# Reshaping a nanobody loop against a Paracoccus DUF982 protein

The starting design is a nanobody that lays its CDR3 loop across a mostly helical face of its target, a DUF982 domain-containing protein from Paracoccus.

Target sequence: MPRITIRPVTYEEHAGKFRTVTDARGIGTALMMYCDPDDPAYQRAAEACLELEGGSADAEQVRFDFIAALEAAGVFVRDP

Starting nanobody: QVQLQESGGGLVQAGGSLRLSCAASRSISSLSSINWYRQPPGMQRELVATITSDGIINYADSVKGRFTISRDRARNTVYLQMNSLKPEDTGVYYCNALKIVESLPVHLSYWGQGTQVTVSS

Structure prediction before any mutation:
Amino acid sequence: MPRITIRPVTYEEHAGKFRTVTDARGIGTALMMYCDPDDPAYQRAAEACLELEGGSADAEQVRFDFIAALEAAGVFVRDP
Amino acid sequence: QVQLQESGGGLVQAGGSLRLSCAASRSISSLSSINWYRQPPGMQRELVATITSDGIINYADSVKGRFTISRDRARNTVYLQMNSLKPEDTGVYYCNALKIVESLPVHLSYWGQGTQVTVSS
Repeated sequence: MPRITIRPVTYEEHAGKFRTVTDARGIGTALMMYCDPDDPAYQRAAEACLELEGGSADAEQVRFDFIAALEAAGVFVRDP
Repeated sequence: QVQLQESGGGLVQAGGSLRLSCAASRSISSLSSINWYRQPPGMQRELVATITSDGIINYADSVKGRFTISRDRARNTVYLQMNSLKPEDTGVYYCNALKIVESLPVHLSYWGQGTQVTVSS
């Protein structure tokens, strides 16, 4: 079965360089790289990421939680 | 989201016993491990005991032979039986659950609110 993906999220890696993410692995990598594991926003997004990988998630809710975690970490998200 | 609730703490004389319970709001079979930590007064939180999903158990040296961790999958509960209690066992005891998925770089840690254990001399 094809993996469930999210509507793309594009965020600023560093000044002027952007990365686009569509799946659980991309979400998880970004969360690990930028987010504080003690932040409740990280917790919500990581749970959402695991549910997406497991095939039980609402993709739009996952996208929302991921964007919220990036923004809490001070990461600029383009066209959320 | 997993919520954890500890119970069973209290005041006990040295040499006594207590049994702590950690009730999980979801199936404990979906968790990688369930752990007990404690925080003695004025000290950092320290690991006491762990039980993995496949049943591997470990204890801190300071509690080996006195404490026993066990689980009841049907009740989604993990227990810590504490025997031969000493004043140095005094502290707040926290239940912690870890969820790791092999295919992803993220993992989740859930904490209960804690239950006080006080051992008088």

Numbering runs sequentially along each chain, not by an antibody scheme. Gln1 and all residues from 99 upward are the nanobody's; every other residue named is the target's.

The nanobody's Leu104, Val106 and Leu108 form a hydrophobic strip against the helices, and they join Lys99 and Val101 around target Leu50. Ser103 hydrogen-bonds to target Arg25 and Glu53, His107 to Tyr42, and Tyr110 and the framework's Gln1 to Glu47. This design is the current lead until a mutant improves on it.

All structures and effects here come from comparing computed models, not from measurements.

## 1. Leu104 to Met, Tyr110 to Leu

Leu104 nestles among target Ala24, Arg25, Cys49, Leu50 and Glu53, while Tyr110 hydrogen-bonds to Glu47. The mutant is disfavored by the calculation and set aside. It cannot be placed reliably, but leucine has no hydroxyl to offer Glu47, which may contribute.

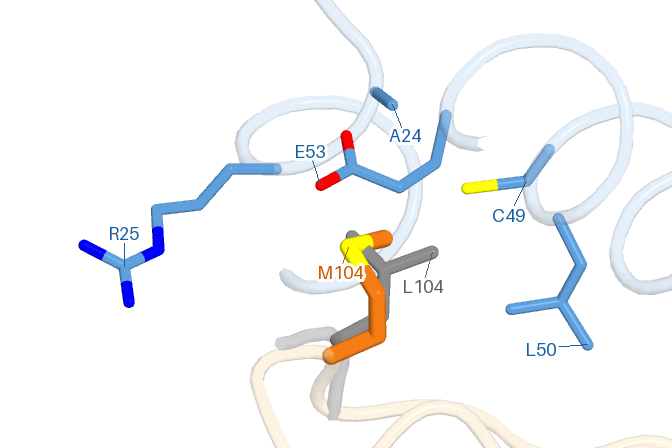
Leu104 to Met beside target Ala24, Arg25, Cys49, Leu50 and Glu53, with the old side chain gray, the new one orange and target residues blue. Here and below, any dashes link polar atoms that lie close in one sampled model; a bond that most other predictions lack is treated as absent in the text.

## 2. Leu104 to Arg, Pro105 to His

Leu104 changes along with Pro105, which rests on target Gly28 and Thr29. The pair is expected to hurt badly, so the current lead stands. The new contacts are uncertain; a charge in a largely nonpolar site and the loss of proline's rigidity could both matter.

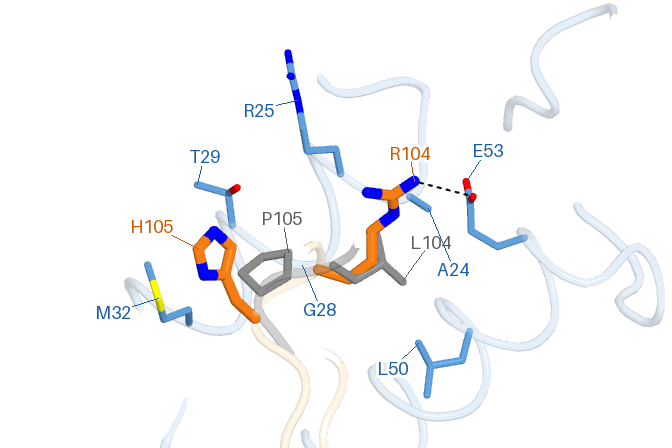
Leu104 to Arg and Pro105 to His near target Arg25, Gly28, Thr29 and Glu53.

## 3. Leu104 to Tyr, Pro105 to Ile

The same positions, which cover the target helix from Ala24 to Thr29, receive bulky, uncharged side chains. The calculation strongly disfavors this mutant and finds no dependable placement. Enlarging both neighbors may crowd the helix.

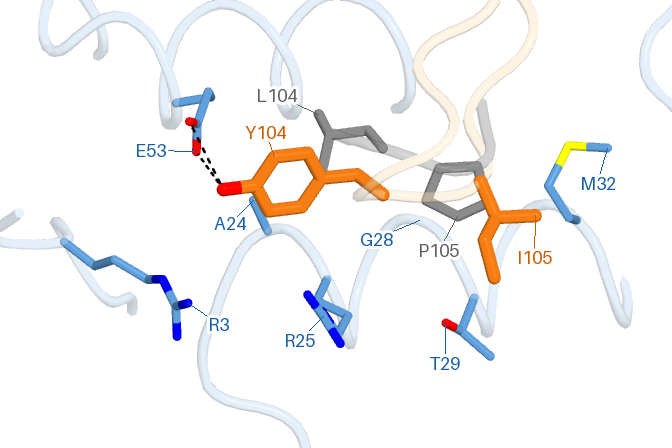
Leu104 to Tyr and Pro105 to Ile near target Ala24, Arg25, Gly28 and Thr29.

## 4. Ser109 to Asn, Tyr110 to Arg

Ser109 only grazes target Gln43, and Tyr110 bonds to Glu47. These mutations are expected to hurt and are dropped. Arginine could in principle pair with Glu47, but the model is too uncertain to show it. A nearby opposite charge does not guarantee a gain.

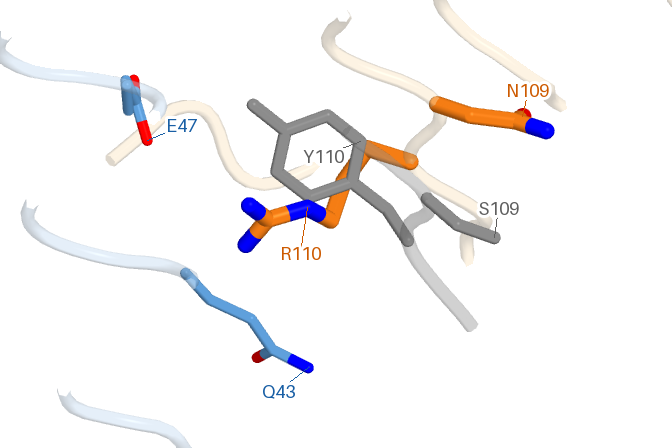
Ser109 to Asn and Tyr110 to Arg with target Gln43 and Glu47.

## 5. Leu108 to Lys, Ser109 to Gln

Leu108 lies against target Gln43, Ala46, Glu47 and Leu50, with Ser109 at the edge of that patch. This mutant is heavily disfavored. Its position is unresolved, though burying lysine's charge against Ala46 and Leu50 would plausibly be costly.

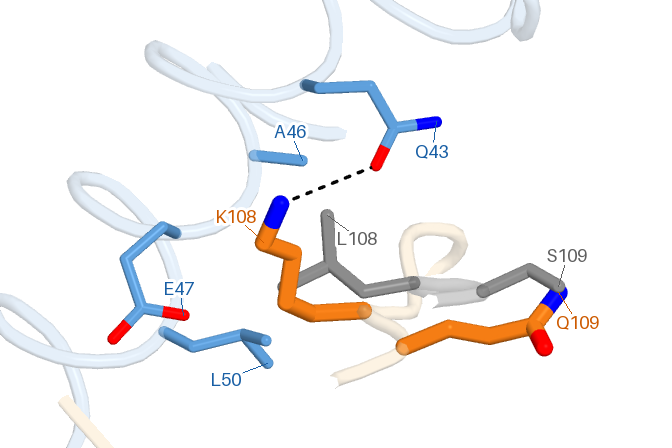
Leu108 to Lys and Ser109 to Gln with target Gln43, Ala46, Glu47 and Leu50.

## 6. Leu108 to Ser

A small polar residue replaces the leucine covering target Ala46 and Leu50. The change is expected to hurt, and leucine stays. No trustworthy contacts emerge, but serine probably leaves too little nonpolar surface to cover the helix.

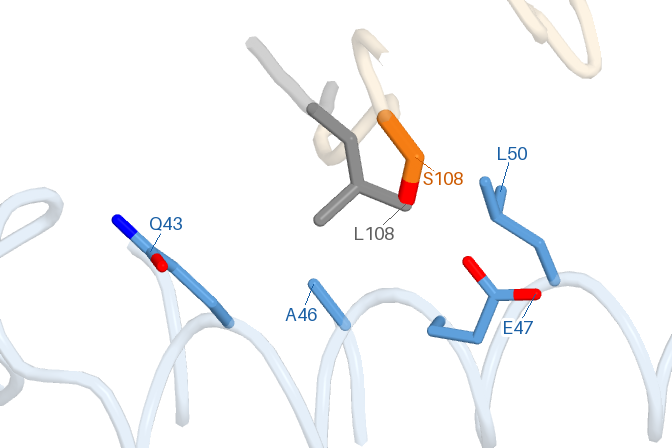
Leu108 to Ser facing target Gln43, Ala46, Glu47 and Leu50.

## 7. Leu108 to Arg, Ser109 to Thr

Leu108, which touches target Glu47, becomes positively charged, and Ser109, near Gln43, gains a methyl group. The calculation disfavors the combination and leaves its geometry in doubt. Any attraction to Glu47 may be too little to repay the loss of leucine's fit.

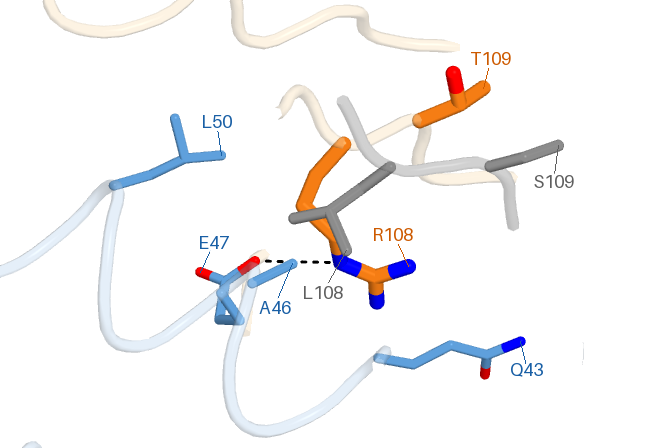
Leu108 to Arg and Ser109 to Thr with target Gln43, Ala46, Glu47 and Leu50.

## 8. Lys99 to Met, Tyr110 to Ser

Lys99 leans on target Leu50, and Tyr110 reaches Glu47. Together the mutations are expected to hurt, leaving the current lead unchanged. Serine may be too short to reach Glu47, although the uncertain model cannot separate the two effects.

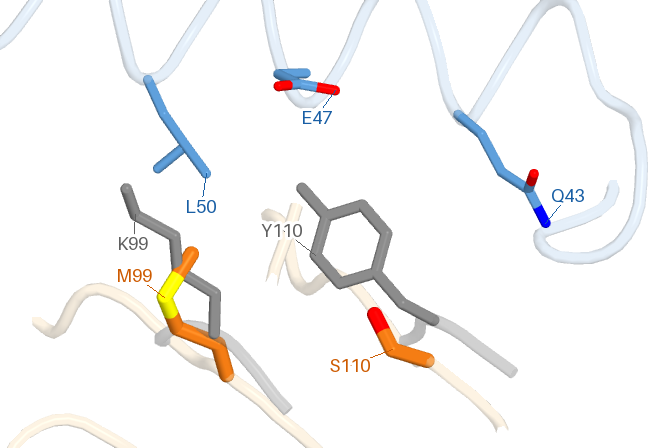
Lys99 to Met and Tyr110 to Ser near target Gln43, Glu47 and Leu50.

## 9. Leu104 to Ile, Val106 to Phe

Val106 sits among target Gly28, Leu31, Met32 and Leu50, sharing the last with Leu104. Both replacements are hydrophobic. The mutant is disfavored, with no clear placement. Shape probably matters too: the ring at 106 may be too large, or the branching at 104 awkward.

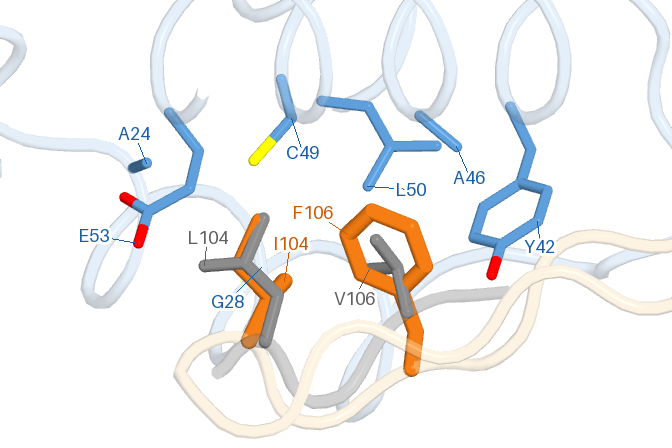
Leu104 to Ile and Val106 to Phe among target Gly28, Tyr42, Ala46 and Leu50.

## 10. Leu108 to Lys

Lysine again replaces the leucine on target Ala46 and Leu50, now with Ser109 intact. It is strongly disfavored by the calculation. Although its contacts are unresolved, lysine alone suffices for a setback like that of mutant 5, suggesting that this patch tolerates charge poorly.

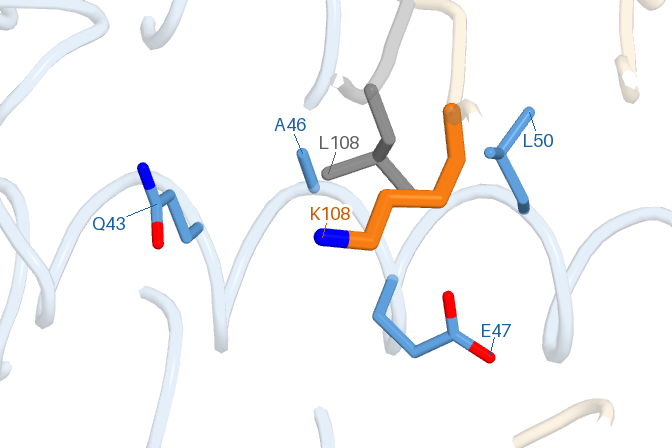
Leu108 to Lys facing target Gln43, Ala46, Glu47 and Leu50.

## 11. Leu104 to Arg, Ser109 to Tyr

Leu104 bridges the target helices at Ala24 and Cys49, whereas Ser109 merely brushes Gln43. This pair is expected to hurt and is not kept. Without a reliable structure, the loss of leucine's packing is only a likely explanation.

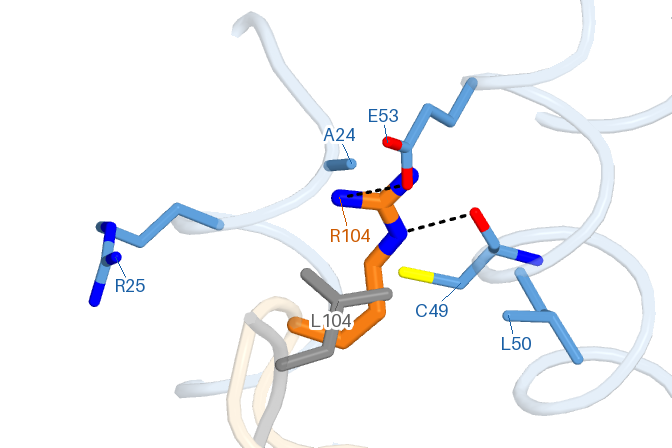
Leu104 to Arg among target Ala24, Arg25, Cys49, Leu50 and Glu53.

## 12. Pro105 to Tyr, Leu108 to Ser

Pro105 meets target Gly28 and Thr29, and Leu108 covers Ala46 and Leu50. The calculation disfavors the mutant and cannot settle its position. Serine at 108 was already unfavorable alone, and tyrosine at 105 does not rescue it.

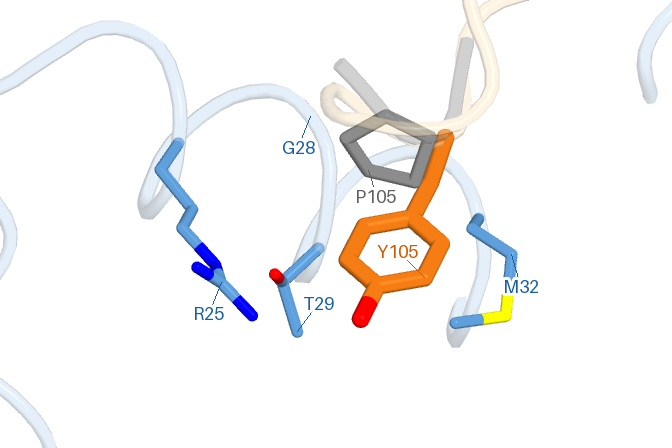
Pro105 to Tyr beside target Arg25, Gly28, Thr29 and Met32.

## 13. Leu104 to Phe

An aromatic ring replaces the leucine among target Ala24, Arg25, Cys49, Leu50 and Glu53. The calculation is essentially indifferent, so the current lead remains. Phenylalanine touches the same residues, while Ser103 loses its bond to target Glu53 and Val106 parts from Leu31. The site seems to accept a larger hydrophobe without rewarding it.

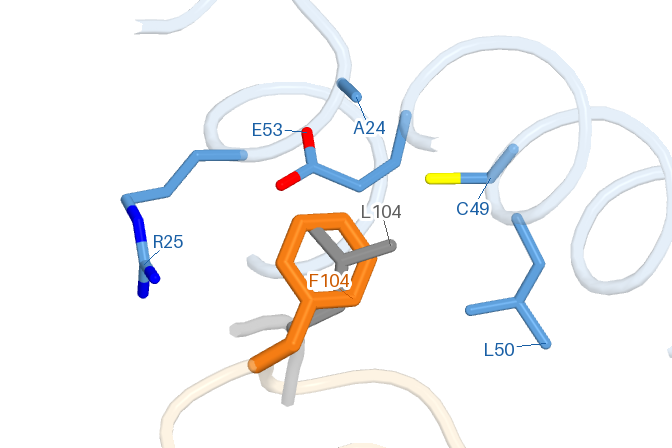
Leu104 to Phe among target Ala24, Arg25, Cys49, Leu50 and Glu53.

## 14. Leu104 to Arg

Arginine alone now replaces the leucine that touches both target Arg25 and Glu53. It is expected to hurt, and no credible arrangement emerges. Set beside phenylalanine, this suggests that the site prefers a nonpolar occupant despite its charged neighbors.

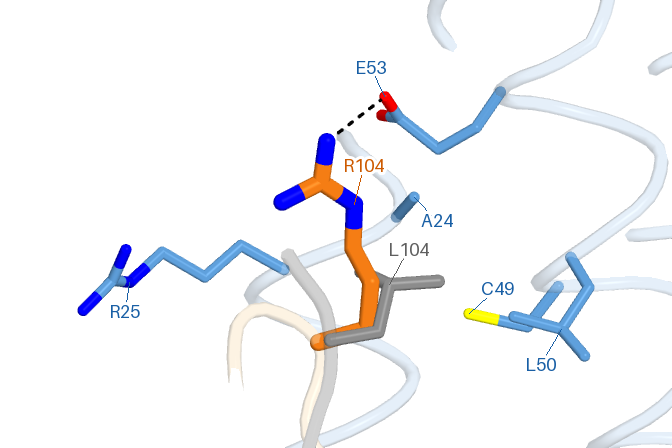
Leu104 to Arg beside target Ala24, Arg25, Cys49, Leu50 and Glu53.

## 15. Ser103 to Tyr, Leu108 to Arg

Ser103 bonds to target Glu53 and, through its backbone, to Arg25; Leu108 covers the Ala46 patch. The mutant is disfavored by a wide margin, and its contacts are uncertain. Charge at 108 is again a suspect, and tyrosine may not fit where serine did.

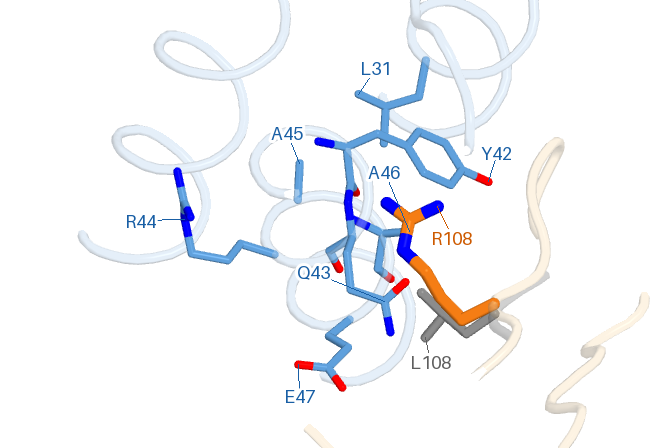
Leu108 to Arg, with the mutant laid onto the current lead's pose, near target Tyr42, Gln43, Ala46 and Glu47.

## 16. Val106 to Ile, His107 to Arg

Val106 touches target Gly28, Leu31, Met32 and Leu50, while His107 holds Tyr42 through its backbone. This mutant is favored by the calculation and becomes the current lead.

Ile106 now touches target Gly28 and Ala46. Arg107 keeps the backbone bond and also lies against Met32. Elsewhere, Leu104 loses target Leu50 and Leu108 loses Gln43. The longer side chains may seat the loop better, but neither can be credited alone.

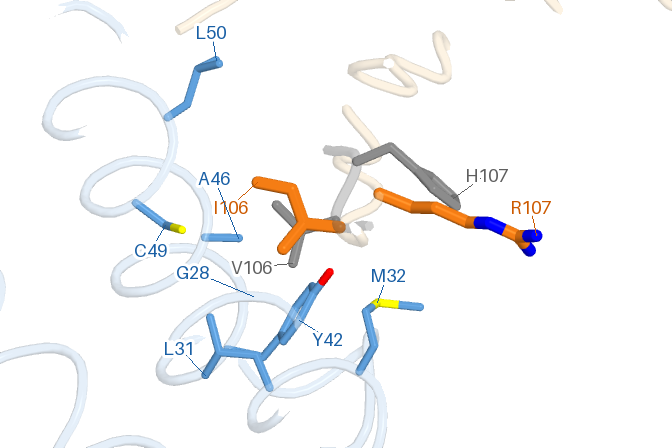
Val106 to Ile and His107 to Arg with target Gly28, Met32, Tyr42 and Ala46.

## 17. Lys99 to Ile, Ser109 to Thr

In the current lead, Lys99 still leans on target Leu50 and Ser109 hardly reaches Gln43. The mutations are expected to help, and both are carried forward.

Ile99 has no consistent target contact, while the Thr109 backbone hydrogen-bonds to Gln43. Leu104 regains target Leu50, and Pro105 leaves Gly28. Both new residues are beta-branched, so they may act by steadying an extended backbone at the loop's base.

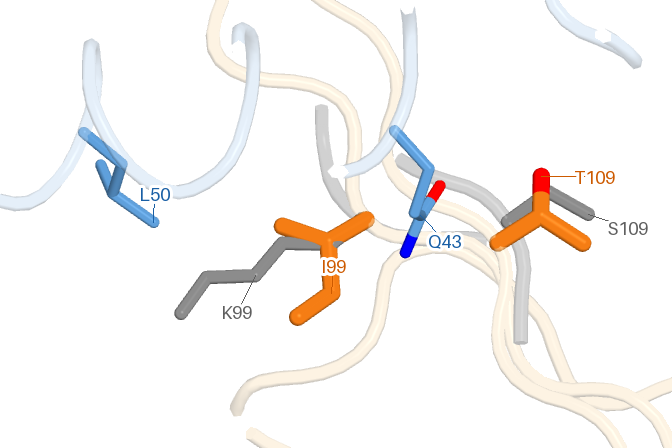
Lys99 to Ile and Ser109 to Thr with target Gln43 and Leu50.

## 18. Arg107 to Glu

This mutation reverses the charge of the residue lying on target Met32 and bonding to Tyr42. The calculation disfavors it, so arginine stays.

Glutamate retains the backbone bond but loses Met32. Ser103 gains a bond to target Glu53 and Pro105 returns to Gly28, without making up the difference. The lost packing may be responsible, as may repulsion from nearby target Asp38.

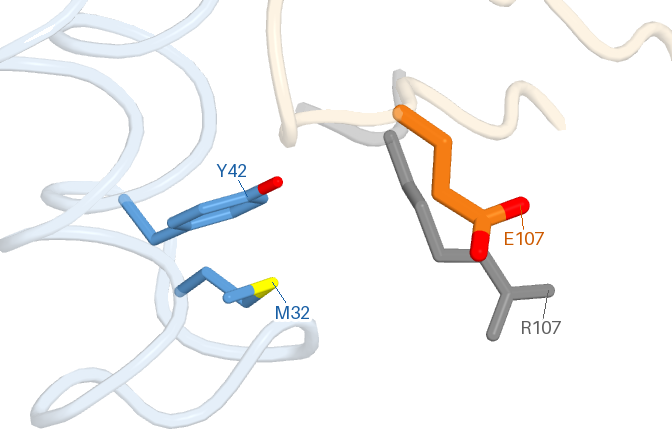
Arg107 to Glu beside target Met32 and Tyr42.

## 19. Pro105 to Thr

Pro105 touches only target Thr29 in the current lead. Threonine is expected to help and is kept.

Thr105 hydrogen-bonds to the target backbone at Gly28 and Thr29 and rests against Met32. Arg107 gains a salt bridge with target Asp38, while Ile106 leaves Gly28. Unlike proline, threonine can donate hydrogen bonds, and its freer backbone may let the loop resettle.

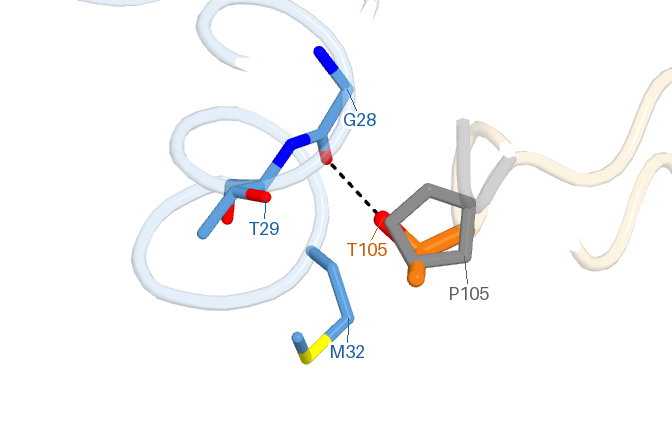
Pro105 to Thr beside target Gly28, Thr29 and Met32.

## The final design and what the target wants

Mutant 19 is the best design overall. It carries Lys99 to Ile, Pro105 to Thr, Val106 to Ile, His107 to Arg and Ser109 to Thr. The calculation strongly favors it over the start, with moderate confidence in its predicted interface.

Final nanobody: QVQLQESGGGLVQAGGSLRLSCAASRSISSLSSINWYRQPPGMQRELVATITSDGIINYADSVKGRFTISRDRARNTVYLQMNSLKPEDTGVYYCNALIIVESLTIRLTYWGQGTQVTVSS

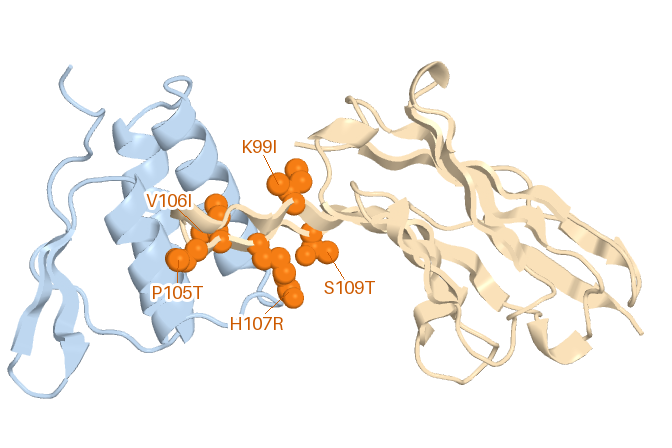
The final complex, with the target pale blue, the nanobody pale orange and side chains that differ from the start as orange spheres.

The predictions favor a CDR3 with hydrophobic anchors at 104 and 108. Leucine or phenylalanine suits 104, between target Ala24 and Leu50, and leucine suits 108, against Ala46 and Glu47. Between them, the models prefer threonine at 105, bonding to the target backbone, and arginine at 107, which touches Pro37, pairs with Asp38 and keeps its backbone bond to Tyr42.

Ile106, Ile99 and Thr109 are supported only as members of pairs. Tyr110 seems worth keeping for its bond to target Glu47, though it was never changed alone. The predictions argue against arginine at 104, glutamate at 107, and a small polar or positively charged side chain at 108, especially lysine.